The starting design is a 113-residue nanobody that sits against a PqqD family protein from Runella, using mainly its CDR2, with a little help from the framework.

Target sequence: MDISPTQKFKLSSNQVSSSLDNETIILNHDAGVYYGLDEVGTLVWEQLQQNPATVEELTKVIVEEFDIDESTCENDIKALLKELMDEKLVEPVY

Starting nanobody: EVQLVESGGGVVQPGGSLRLSCVASRIDFDRSSFAWYRQTPGNQRDWLATISPYRLMMYADSVKGRFTVSRDNAKNTVYLQMNSLRPEDTALYYCRDERYGYWGQGTLVTVSS

Residues are numbered sequentially along each chain, not by an antibody scheme. All structures here are models, and every verdict on binding comes from a computed assessment of the interface, not from a measurement.

The binder's Met57 and Tyr59 form backbone hydrogen bonds with the target's Gly36 and Tyr34, lying along a strand. Binder Tyr54 rests on a target helix at Asp76, Ala79, Leu80 and Glu83, and binder Ser52 hydrogen bonds to that same Glu83. Between strand and helix, the binder's Leu56 touches target Tyr35, Glu83 and Leu84, while its Met58 touches Tyr35 and Glu87. Binder Arg55 forms a salt bridge with Asp38 in a target loop, and framework residues Trp47 and Lys64 lean on the target's Val33 and Tyr34.

Each step makes substitutions in the best design so far, which I call the template, and is judged against it.

Step 1 combines Y54H and L56Q, and is predicted to be very harmful. The model cannot place this variant with confidence, so there are no new contacts to read. Both substitutions put more polar side chains near the target's Leu80 and Leu84, which may be costly, but their effects cannot be separated.

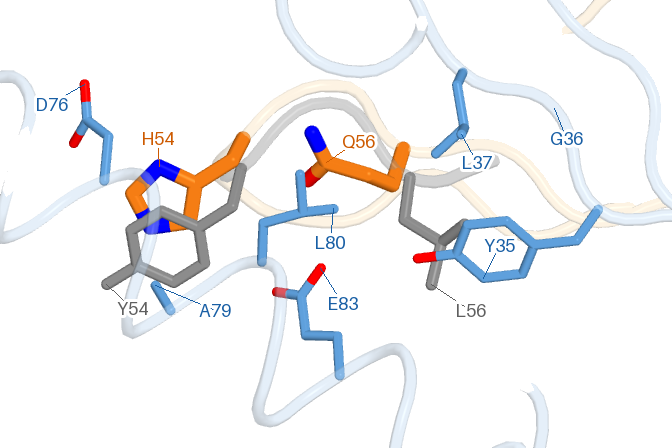
Y54H and L56Q near target Tyr35, Asp76, Leu80 and Glu83, with old side chains in gray, new ones in orange and target residues in blue. Only one of the repeated predictions is pictured each time, with dashes for its possible hydrogen bonds; a bond that most other predictions lack is treated as absent in the text.

Step 2, S52G with L56I, is expected to reduce affinity sharply. Again no reliable pose emerges. Glycine lacks the hydroxyl that serine offers to the target's Glu83, and isoleucine moves leucine's branch closer to the backbone. Either could be responsible.

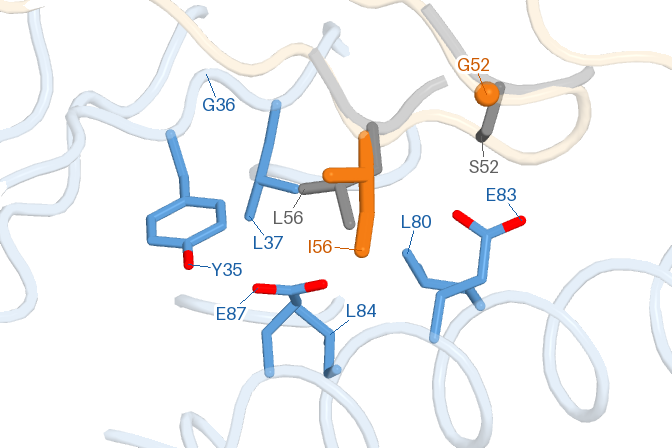
S52G and L56I with target Tyr35, Leu80, Glu83 and Leu84.

Step 3 tries R55N, which is predicted to be helpful. Arginine's salt bridge to the target's Asp38 gives way to a hydrogen bond, and asparagine still lies against that residue. Possibly a short polar side chain meets the carboxylate without the cost of immobilizing a long, flexible one. This variant becomes the template.

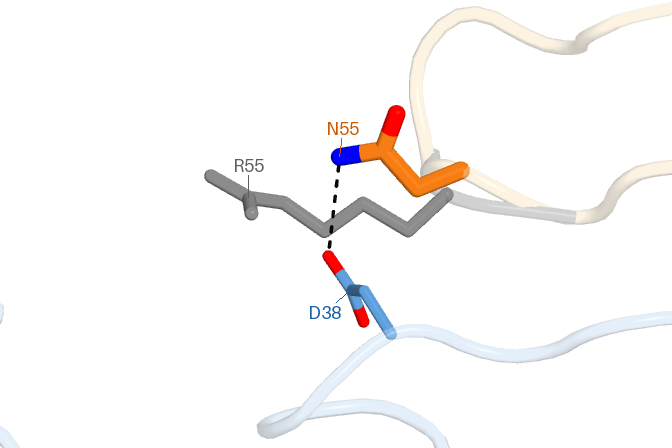
R55N beside target Asp38.

In step 4, Y54F and M57L together are expected to reduce affinity. Phe54 keeps the target's Asp76 and Ala79 but loses Leu80 and Glu83. Leu57 retains the backbone bond to target Gly36 but no longer touches Leu37. Thinner packing at both sites plausibly explains the decline, and neither substitution is kept.

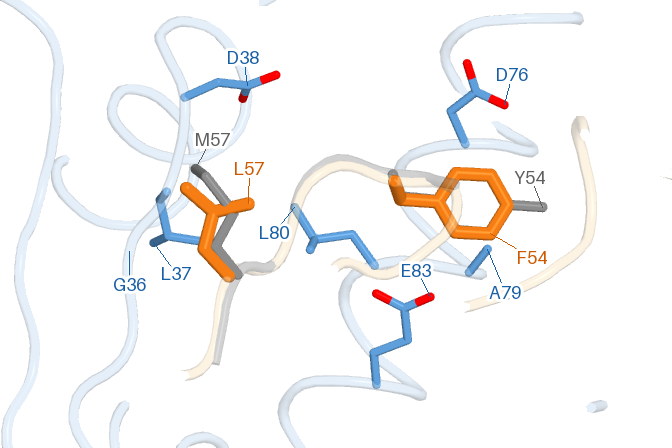
Y54F and M57L with target Gly36, Leu37, Asp76, Ala79, Leu80 and Glu83.

Step 5 moves to CDR1 with S32H, and the prediction is that it is harmless, with no gain either. Neither serine nor histidine makes a lasting contact with the target, so the template keeps Ser32.

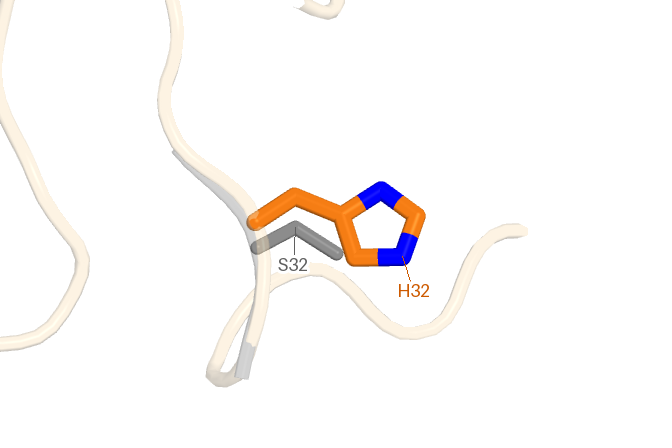
S32H, with no target residue close enough to be drawn.

For step 6 the substitution is Y54D, and a large drop in affinity is expected. No convincing pose is found. Aspartate would bring a negative charge between the target's Asp76 and Glu83 while offering little surface to Ala79 and Leu80, so repulsion and lost packing are both likely causes.

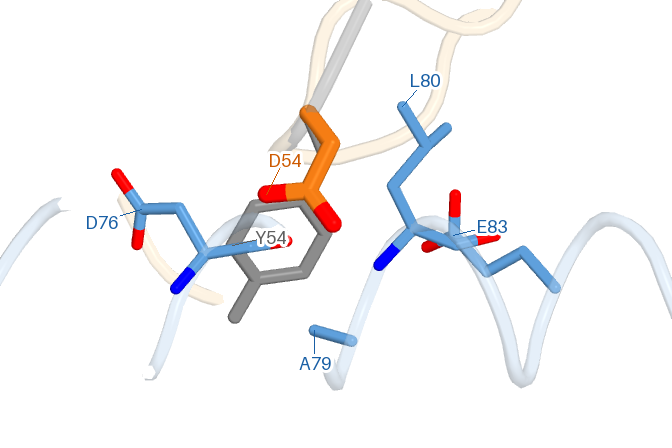
Y54D laid onto the earlier design's pose, with target Asp76, Ala79, Leu80 and Glu83.

Step 7 pairs L56I with Y59F and is predicted to be strongly harmful. Ile56 still touches the target's Glu83 and Leu84, but trades Tyr35 for Leu37 and Leu80. Meanwhile, the binder's Tyr54 loses its own contact with Leu80. Phe59 keeps the backbone bond to target Tyr34 without the packing. The pattern suggests that isoleucine sits differently between strand and helix and disturbs its neighbors, though this step alone cannot assign the blame.

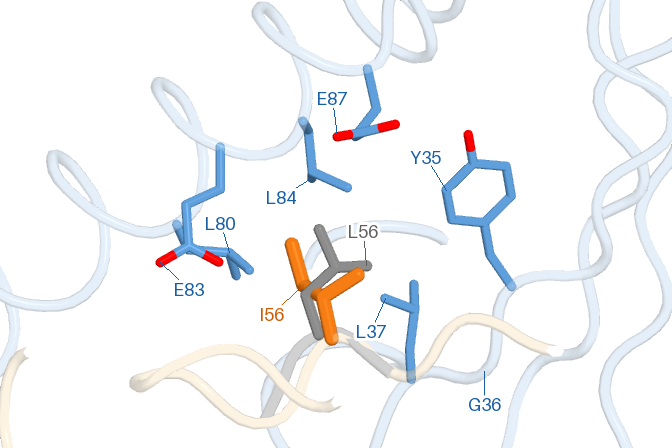
L56I among target Tyr35, Leu37, Leu80, Glu83 and Leu84.

L56M and M58F make up step 8, which is expected to reduce affinity greatly. The variant has no dependable placement. Both original side chains touch the target's Tyr35, and their replacements are still hydrophobic, so shape may be the problem at one or both positions.

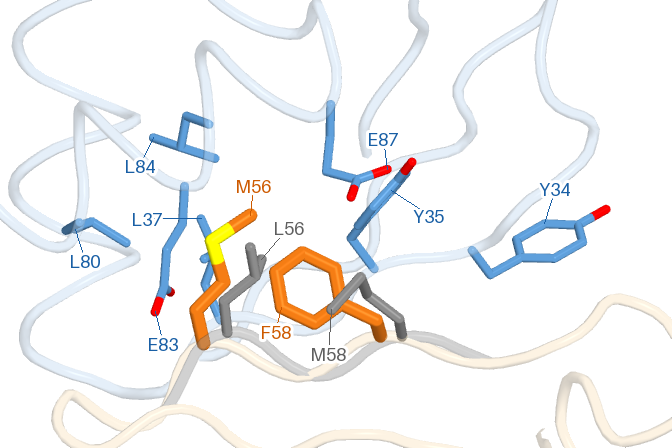
L56M and M58F near target Tyr35, Leu84 and Glu87.

Step 9 is N55L, predicted to be very harmful. Leucine touches the target's Asp38 and reaches Val40, but cannot make the hydrogen bond. Binder Tyr54 also loses target Asp76 and Leu80. Arginine and asparagine can both give Asp38 a polar partner, and covering that carboxylate with hydrocarbon probably costs more than the new contact returns.

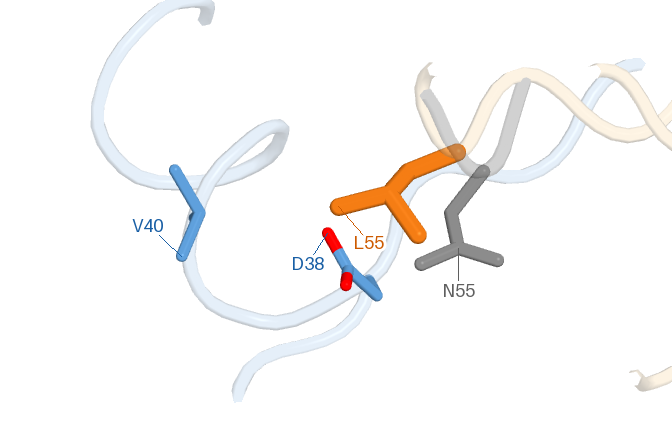
N55L with target Asp38 and Val40.

With S52G and Y59F in step 10, affinity is expected to fall. Gly52 only grazes the target's Glu83, and the hydrogen bond is gone. Phe59 keeps both the backbone bond and the packing at target Tyr34, which makes the missing serine hydroxyl the likelier cause.

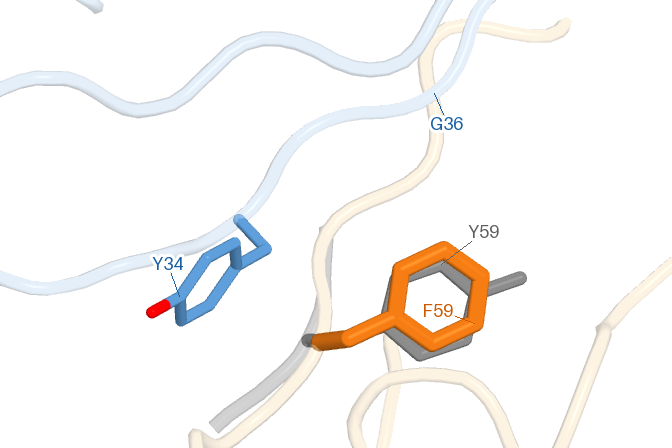
Y59F with target Tyr34 and Gly36.

Step 11 makes the single substitution L56G and is predicted to do major harm. The model finds no trustworthy pose. Glycine removes the side chain that spans the target's Tyr35, Glu83 and Leu84, and makes the backbone more flexible. With nothing else changed, this is direct evidence that the modelled interface depends on Leu56.

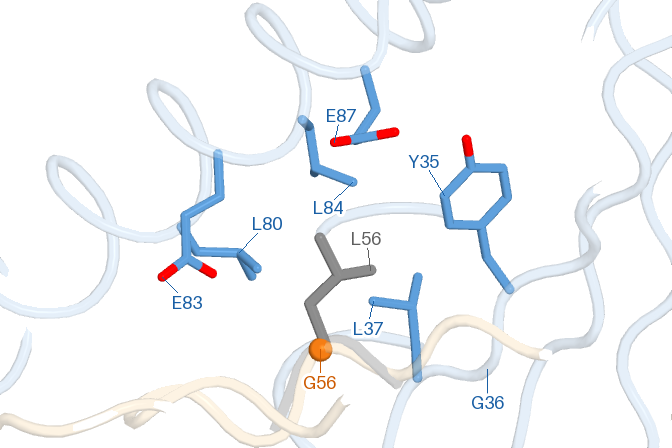
L56G laid onto the earlier design's pose, with target Tyr35, Glu83 and Leu84.

Step 12 brings in P53E and M57V, for a steep expected reduction in affinity. The pose is again uncertain. Pro53 hardly meets the target's Glu83, but it may hold CDR2 in shape, and glutamate adds a like charge nearby. Valine may also be too short to reach target Leu37 as methionine does. These possibilities remain unresolved.

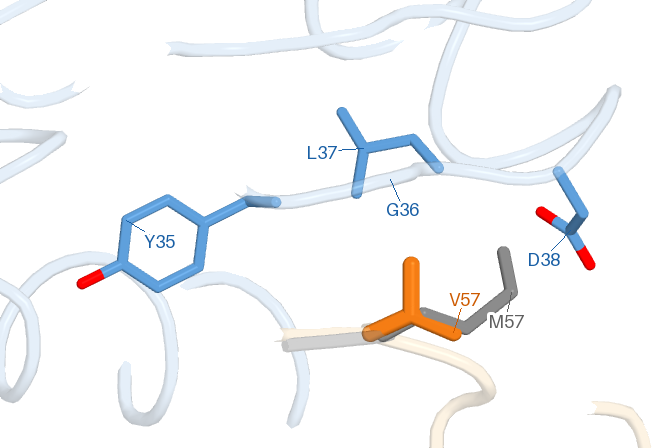
M57V laid onto the earlier design's pose, with target Tyr35, Gly36, Leu37 and Asp38.

The combination in step 13, N55L and L56Y, is predicted to be severely harmful, and yields no credible pose. A bulky tyrosine might crowd the space beside the target's Tyr35 and Leu84. However, N55L does great predicted harm by itself, so this says little about tyrosine.

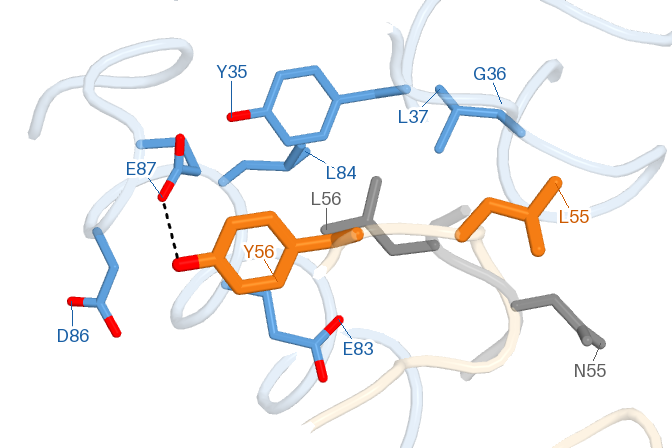
N55L and L56Y with target Tyr35, Leu37, Glu83 and Leu84.

Step 14 tests Y59F alone, and it is predicted to be harmless. The backbone bond and packing with the target's Tyr34 both persist, so the binder's hydroxyl appears dispensable. This points to L56I as the main cause in step 7 and S52G in step 10. With no gain, the template retains Tyr59.

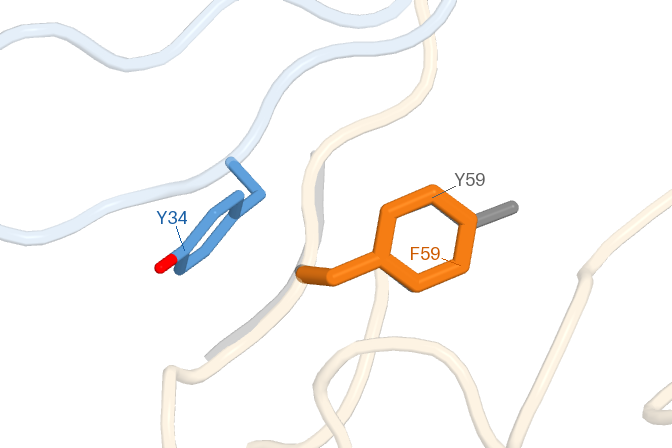
Y59F next to target Tyr34.

Step 15 introduces S52T and Y54L, which together are expected to enhance affinity. Thr52 preserves the hydrogen bond to the target's Glu83 and adds packing against it, presumably through its extra methyl group. Leu54 touches the same four helix residues as tyrosine, and its backbone now hydrogen bonds to Glu83. An aromatic ring therefore seems unnecessary here. Neither substitution can be credited alone, and both enter the template.

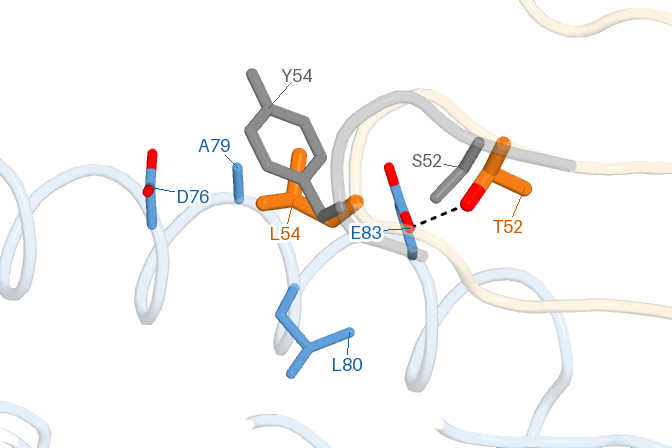
S52T and Y54L against target Asp76, Ala79, Leu80 and Glu83.

Step 16 applies L54R and M58S, and is predicted to be helpful. Arg54 keeps all four helix contacts and the backbone bond to the target's Glu83, while adding a salt bridge to Asp76. Its long stem can cover the hydrophobic patch as its charged tip meets the acid, consistent with the poor result for aspartate. Ser58 still touches target Tyr35 but gives up Glu87. The salt bridge is an appealing explanation, although the pair is only tested together. Both are carried forward.

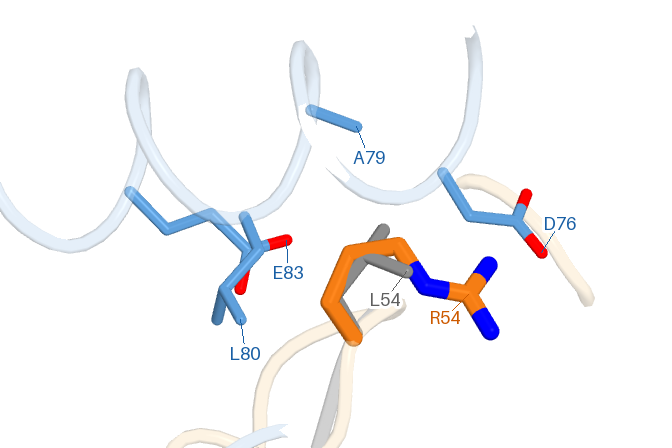
L54R with target Asp76, Ala79, Leu80 and Glu83.

That last template is the best design overall. It differs from the start by S52T, Y54R, R55N and M58S, has a confidently modelled interface, and is predicted to bind far better. In this model, binder Tyr59 meets the target's Tyr34 only through its backbone bond, while framework Asp61 joins Lys64 in resting against that residue.

Final nanobody: EVQLVESGGGVVQPGGSLRLSCVASRIDFDRSSFAWYRQTPGNQRDWLATITPRNLMSYADSVKGRFTVSRDNAKNTVYLQMNSLRPEDTALYYCRDERYGYWGQGTLVTVSS

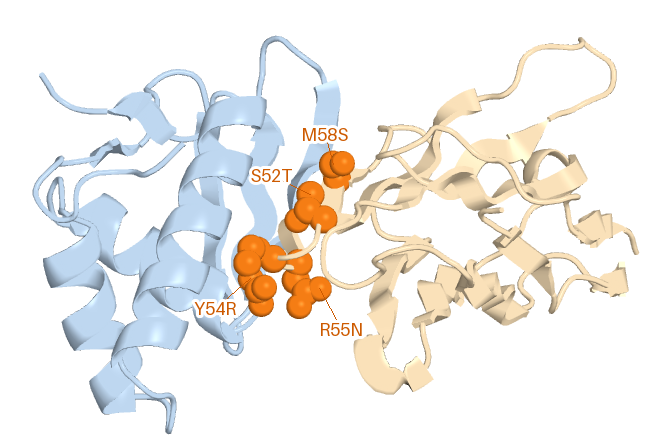
The whole final complex, with the target in pale blue, the binder in pale orange and side chains that differ from the start as orange spheres.

For this target, the predictions favor a CDR2 that pairs with the strand at Tyr34 and Gly36 through the backbones of binder residues 59 and 57, while holding Leu56 between the target's Tyr35 and Leu84. Every variant that replaces Leu56 fares much worse, although most carry a second substitution. Tyrosine or phenylalanine serves at binder position 59, and serine is enough at 58 in the final design. Met57, which reaches target Leu37, is best left in place on the limited evidence available.

Around that core, the predictions favor partners for the target's acidic residues: a small hydroxyl side chain at binder position 52 for Glu83, asparagine at 55 for Asp38, and at 54 a side chain that covers Ala79 and Leu80, with arginine also reaching Asp76. They argue against a negative charge at 54, leucine at 55, glycine at 52, and shrinking or reshaping Leu56.